# Side-chain substitutions in a minibinder against carboxymuconolactone decarboxylase

The starting design is a helical minibinder of 81 residues, modelled against a mostly helical surface of carboxymuconolactone decarboxylase.

Target sequence: MSLDMSTRTARAVALLKESPETLDGFLKLSQIFESTTLDPHSRETVVLTVAERNQCHLCVDMHEAKMAALGPAPDAERLAAVRLFTLRVLASAGAVSDEELAAFEAAGHTRRNALEVVLGIGAYTLSTFANRLTRAA

Starting design: MKSKLEKAKELMEEFLEESSKLDDYADIIYDEYIEYLESGKGDINAILKAFGQDIVYLFVYYDFEEEAEKFLEKIEELINE

The binder's helix 3 runs along the site, with Val56, Tyr57, Val60 and Tyr61 against a largely nonpolar patch that includes the target's Ala10, Val13, Leu23, Phe26 and Leu27. Helices 2 and 4 add further contacts. The binder's Glu32 and Asp54 form salt bridges with target Lys66, and its Asp63 pairs with target Lys17.

All structures and outcomes here are computed, and none is measured. Each step modifies the template, the best design so far, and is compared with it.

## Step 1: I47A and A50S

Problem: What do I47A and A50S do in the binder's helix 3?

Solution: The variant is predicted to bind worse, so the template stays. Ile47 rests against target Ala69, and Ala50 against target Lys66. Trimming one and making the other polar may weaken nonpolar contact, but the variant has no reliable pose to check.

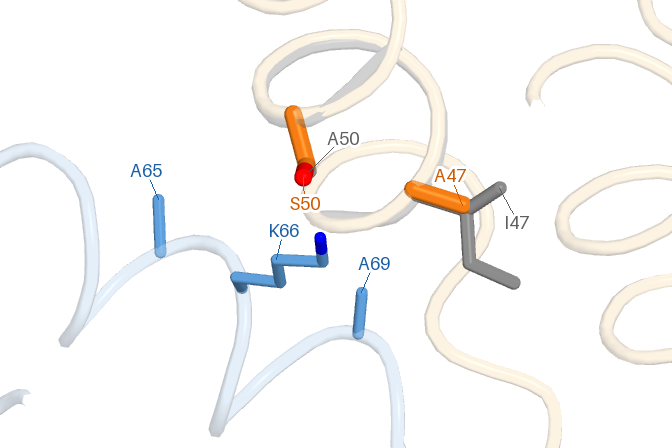
I47A and A50S laid onto the template's pose near target Ala65, Lys66 and Ala69, with old side chains gray, new ones orange and target residues blue. Only one of the repeated predictions is pictured each time, with dashes for its possible hydrogen bonds; the text goes by what most predictions agree on, which may be fewer bonds.

## Step 2: G42I

Problem: How does the binder's loop take G42I?

Solution: Predicted binding is far worse, and the substitution is dropped. Gly42 only grazes target Ala68, Ala69 and Gly71. The variant cannot be placed confidently; a bulky, branched side chain may crowd this spot or strain the loop.

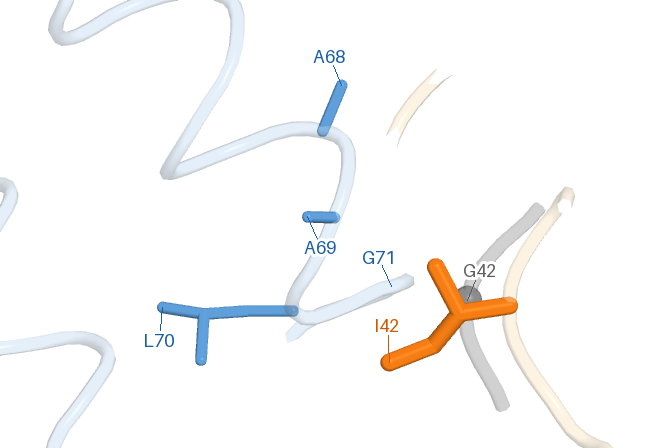
G42I beside target Ala68, Ala69, Leu70 and Gly71.

## Step 3: Y25R

Problem: What follows from Y25R in helix 2?

Solution: This design is predicted to bind better and becomes the template. Tyr25 touches target Leu27 and Gln31, while arginine keeps only Leu27. Binder Val60 also gains contact with target Ala14. Arginine's flexible stem may let the binder settle more comfortably than the rigid ring does.

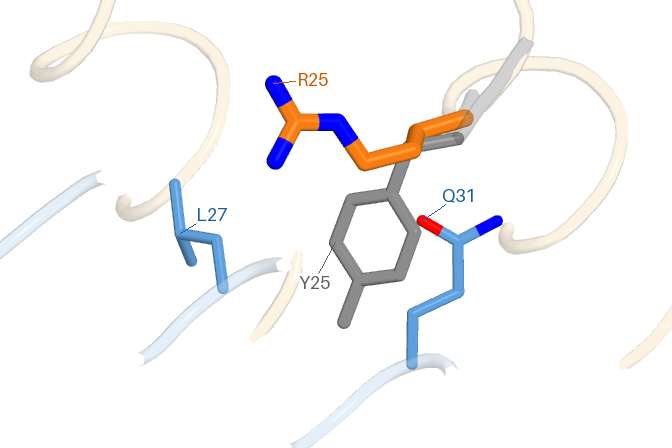
Y25R with target Leu27 and Gln31.

## Step 4: E32H and D63E

Problem: What happens when E32H and D63E alter two acidic binder residues?

Solution: The pair is expected to bind worse and is discarded. Glu63 preserves the salt bridge to target Lys17 and also leans against it. His32 gives up the bridge to target Lys66 and finds no lasting partner. That loss is the likelier cause, though the substitutions are not separated.

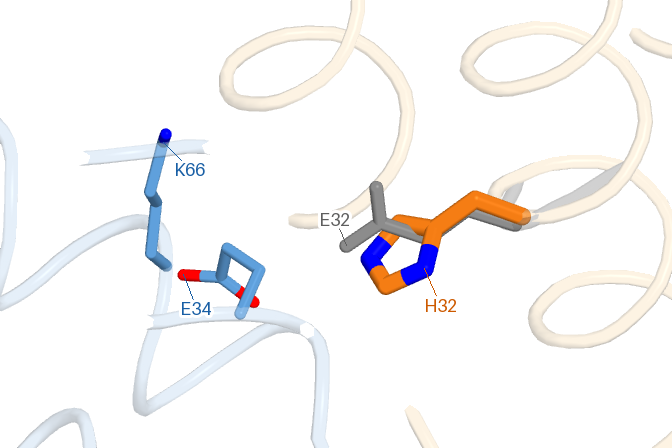
E32H near target Glu34 and Lys66.

## Step 5: E32L and D63Q

Problem: How do E32L and D63Q fare at the same positions?

Solution: The prediction is far worse binding, leaving the template unchanged. Neither neutral side chain can replace the salt bridges to target Lys66 and Lys17. That could explain the result, although no dependable pose emerges.

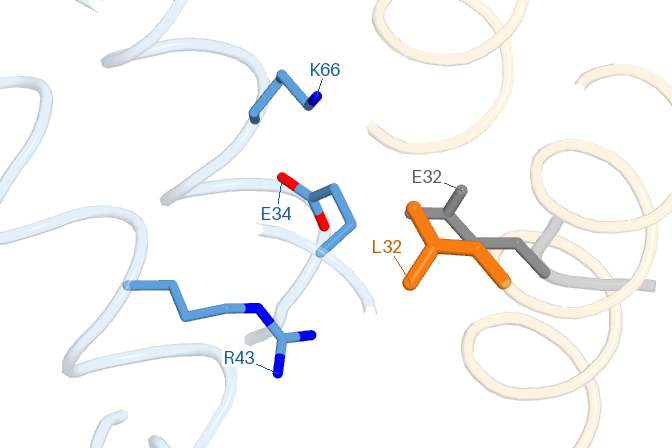
E32L with target Glu34, Arg43 and Lys66.

## Step 6: Y36N and G42A

Problem: What comes of Y36N in helix 2 with G42A in the loop?

Solution: Together they are predicted to bind better, and both enter the template. Tyr36 lies against target Leu70, whereas Asn36 hydrogen-bonds to the backbone of target Ala69. Ala42 settles against Ala69 too, while binder Ala46 loses touch with it. A methyl group seems to fit where isoleucine may not, but either substitution could account for the gain.

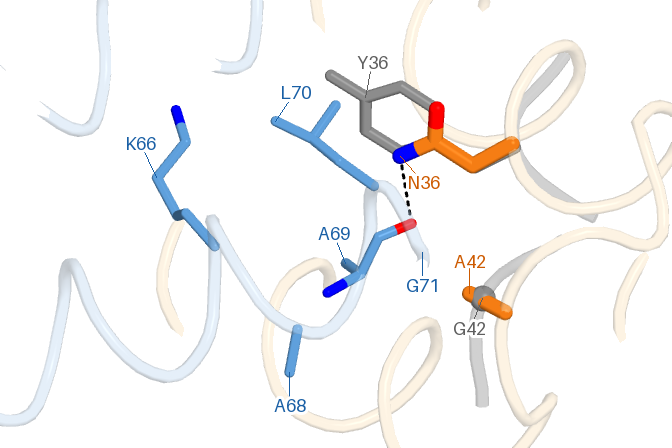
Y36N and G42A around target Lys66, Ala68, Ala69, Leu70 and Gly71.

## Step 7: A50T and V56L

Problem: What is the effect of enlarging two helix 3 residues with A50T and V56L?

Solution: Modelled binding becomes far worse, so neither is kept. Thr50 reaches beyond target Lys66 to Ala65 and Ala69, and Leu56 adds target Ser6 to Thr9 and Ala10. However, binder Asn36 loses its hydrogen bond to Ala69. The added bulk may shift the binder, so touching more residues need not mean fitting more closely.

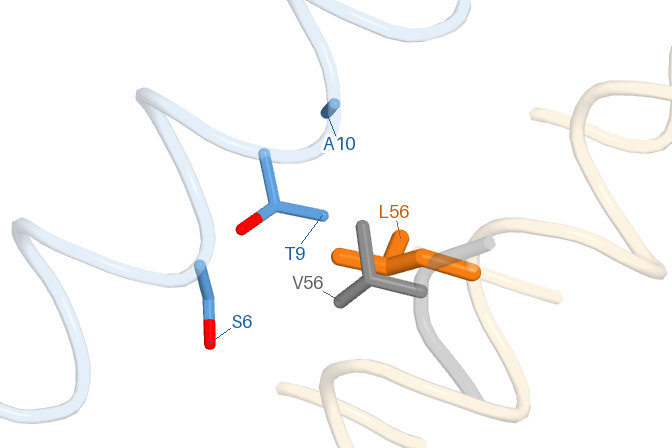
V56L against target Ser6, Thr9 and Ala10.

## Step 8: E76R and I79V

Problem: Do E76R and I79V in helix 4 matter?

Solution: Predicted binding is about the same, and the template stands. Arg76 rests on target Leu3, which Glu76 only brushes. Val79 grazes target Met1, where Ile79 has no steady partner. These contacts with the target's loop residues appear to add little.

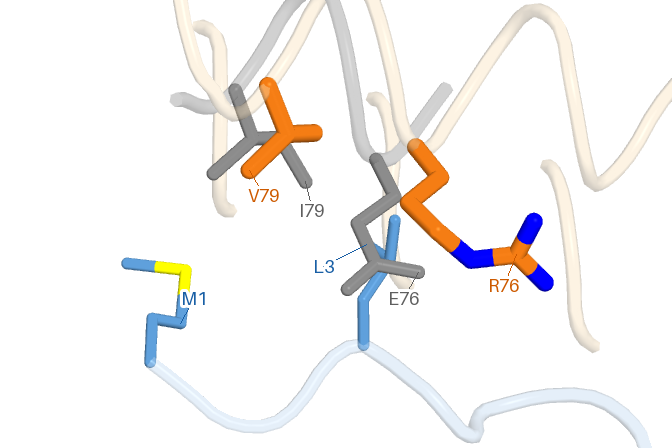
E76R and I79V near target Met1 and Leu3.

## Step 9: V56T and L58F

Problem: How does helix 3 respond to V56T and L58F?

Solution: The variant is predicted to bind better and takes over as the template. Thr56 keeps valine's contact with target Ala10 but trades Thr9 for Ser6, and binder Tyr57 gains target Leu23. Threonine is valine-sized, and its hydroxyl may suit these partly polar surroundings. Neither leucine nor phenylalanine at 58 steadily touches the target, so any effect there is probably indirect. The credit cannot be divided.

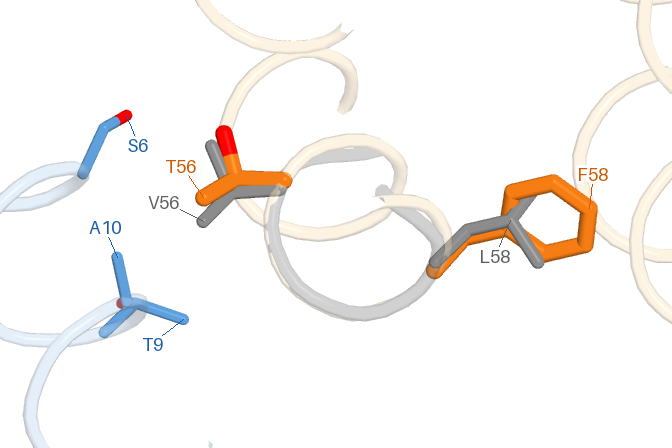
V56T and L58F with target Ser6, Thr9 and Ala10.

## Step 10: I28K and K49D

Problem: What do the charge changes I28K and K49D bring?

Solution: They are predicted to bind far worse and are set aside. In the template, Ile28 lies against target Gln31, while Lys49 has no steady target contact. With no trustworthy pose for the variant, this step cannot show which substitution is responsible.

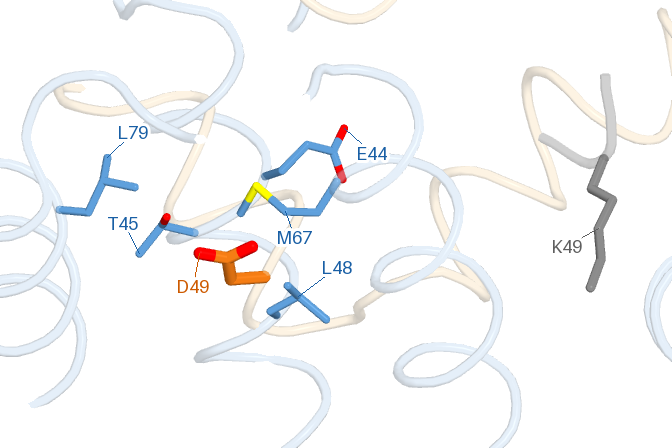
K49D laid onto the template's pose, with target Glu44, Thr45, Leu48, Met67 and Leu79.

## Step 11: K41E and Q53N

Problem: What results from K41E in the loop and Q53N in helix 3?

Solution: Far worse binding is predicted, and the template is retained. Binder position 41 only skims the target near Gly71 and Pro72 in either form. Gln53 rests against target Met5, which the shorter asparagine merely brushes. Elsewhere, binder Arg25 loses target Leu27, Tyr57 loses target Leu23, and Tyr61 loses its hydrogen bond to target Asp24. This suggests a wider shift, which either substitution might cause.

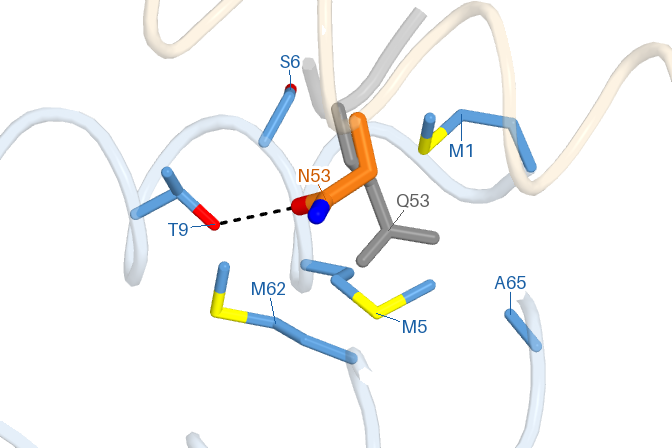
Q53N among target Met1, Met5, Ser6, Thr9, Met62 and Ala65.

## Step 12: K49D

Problem: What does K49D do alone?

Solution: It is predicted to bind far worse and is not adopted. No convincing pose forms, and since Lys49 has no steady target partner, contacts do not explain why. Aspartate may destabilize helix 3 or upset the charge balance. This substitution could suffice to explain step 10.

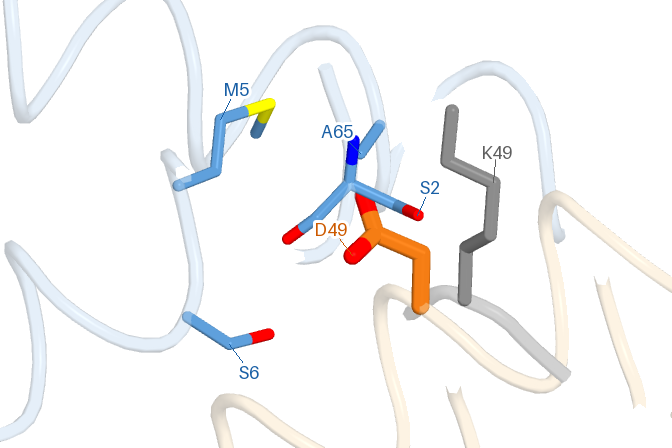
K49D near target Ser2, Met5, Ser6 and Ala65.

## Step 13: R25Y

Problem: What if R25Y restores the original tyrosine?

Solution: The reversal is predicted to bind worse, so arginine stays. Tyr25 keeps target Leu27 and regains Gln31, but binder Ile28 loses Gln31, Tyr57 loses Leu27, and Glu32 loses its bridge to target Lys66. The ring seems to make its own contacts at the expense of others, consistent with step 3.

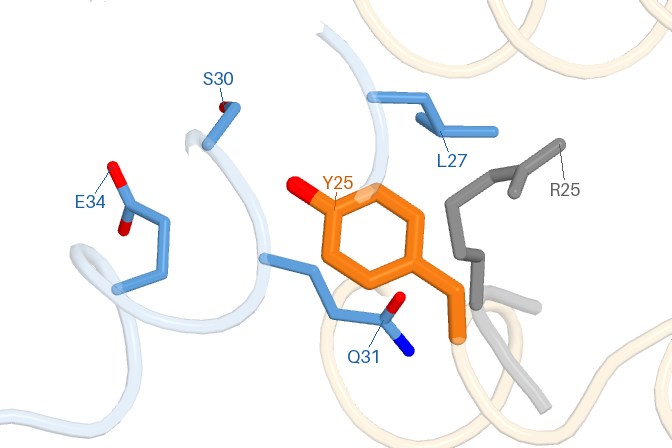
R25Y with target Leu27, Ser30, Gln31 and Glu34.

## Step 14: Y57F

Problem: What changes when Y57F removes a hydroxyl from helix 3?

Solution: Expected binding hardly changes, and the template keeps tyrosine. Phenylalanine loses target Thr9 but still nestles among Val13, Leu23, Phe26 and Leu27. The ring apparently does most of the work in this nonpolar patch.

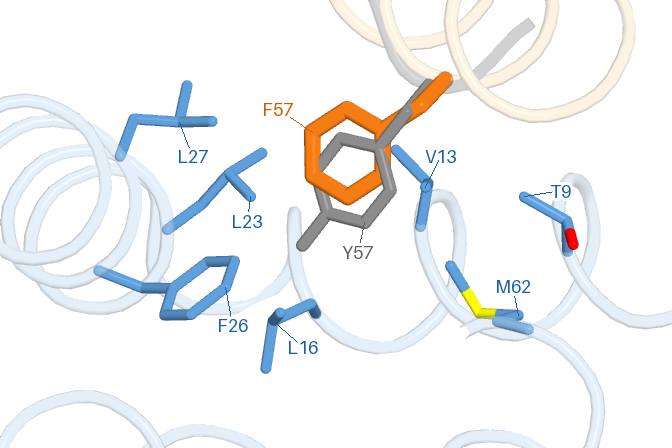
Y57F among target Thr9, Val13, Leu23, Phe26 and Leu27.

## Step 15: I28K and Q53N

Problem: How do I28K and Q53N behave together?

Solution: The combination is predicted to bind far worse and is rejected. It alters the binder's contacts with target Gln31 and Met5, and its placement is uncertain. Both substitutions appear only in unfavorable pairs, so neither can be blamed alone.

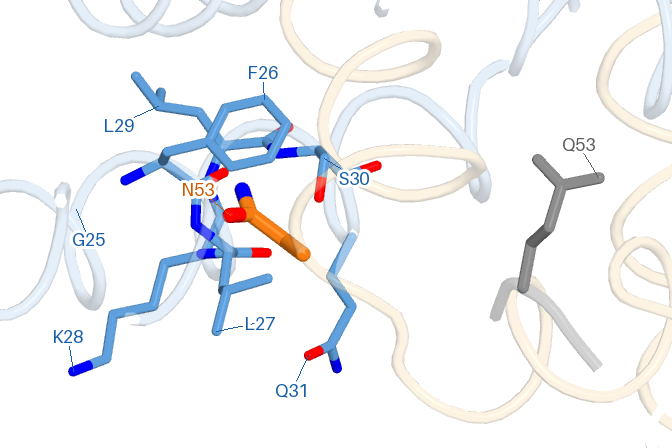
Q53N laid onto the template's pose, with target residues Gly25 through Gln31.

## Step 16: E32K

Problem: What does reversing a binder charge with E32K do?

Solution: The variant is predicted to bind worse, so glutamate remains. Glu32 bridges to target Lys66 while sitting near the like charge of target Glu34. Lys32 does the opposite, pairing with Glu34 beside the positive Lys66, and binder Glu76 loses target Leu3. Along with steps 4 and 5, this suggests Lys66 is the more valuable partner.

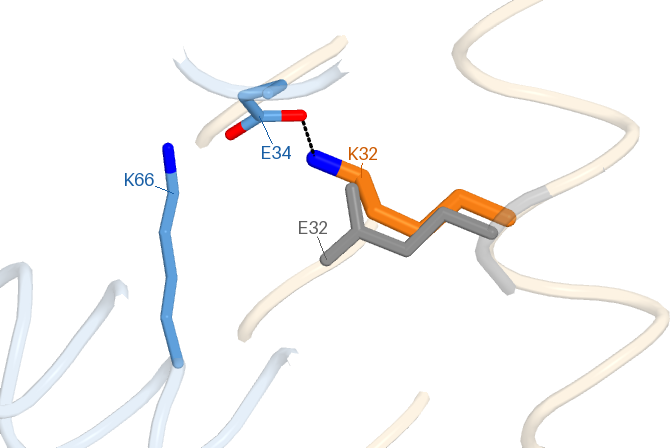
E32K with target Glu34 and Lys66.

## What this target wants from a binder

The best design is the template from step 9, carrying Y25R, Y36N, G42A, V56T and L58F. It is predicted to bind far better than the start, with a confidently modelled interface.

Final design: MKSKLEKAKELMEEFLEESSKLDDRADIIYDEYIENLESGKADINAILKAFGQDITYFFVYYDFEEEAEKFLEKIEELINE

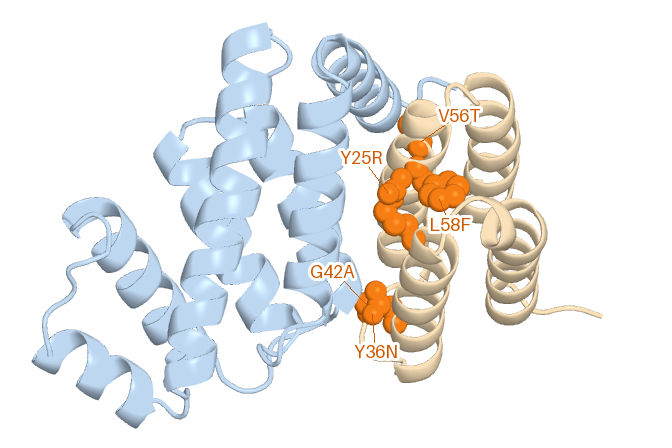
The final complex, with the target pale blue, the binder pale orange and side chains that differ from the start as orange spheres.

The predictions favor an aromatic ring at binder position 57, either tyrosine or phenylalanine, against target Val13, Leu23, Phe26 and Leu27. Binder Val60 and Tyr61, never varied, extend this core and hydrogen-bond to target Lys17 and Asp24, respectively. Around it, acidic side chains at 32 and 54 pair with target Lys66, and one at 63 with Lys17. Of these, only position 32 is changed alone.

Arginine is favored over tyrosine at binder position 25. Asn36 with Ala42 suits the region around target Ala69, and Thr56 with Phe58 is favored as a pair. The best design also retains Ile28, Ile47, Ala50 and Gln53, though the evidence for each comes from paired changes.

The predictions argue against isoleucine at 42, aspartate at 49, loss of the negative charge at 32, and enlarging 50 and 56 together. Overall, they favor compact side chains where the binder meets the target's alanines, and contacts that leave the rest of the interface intact.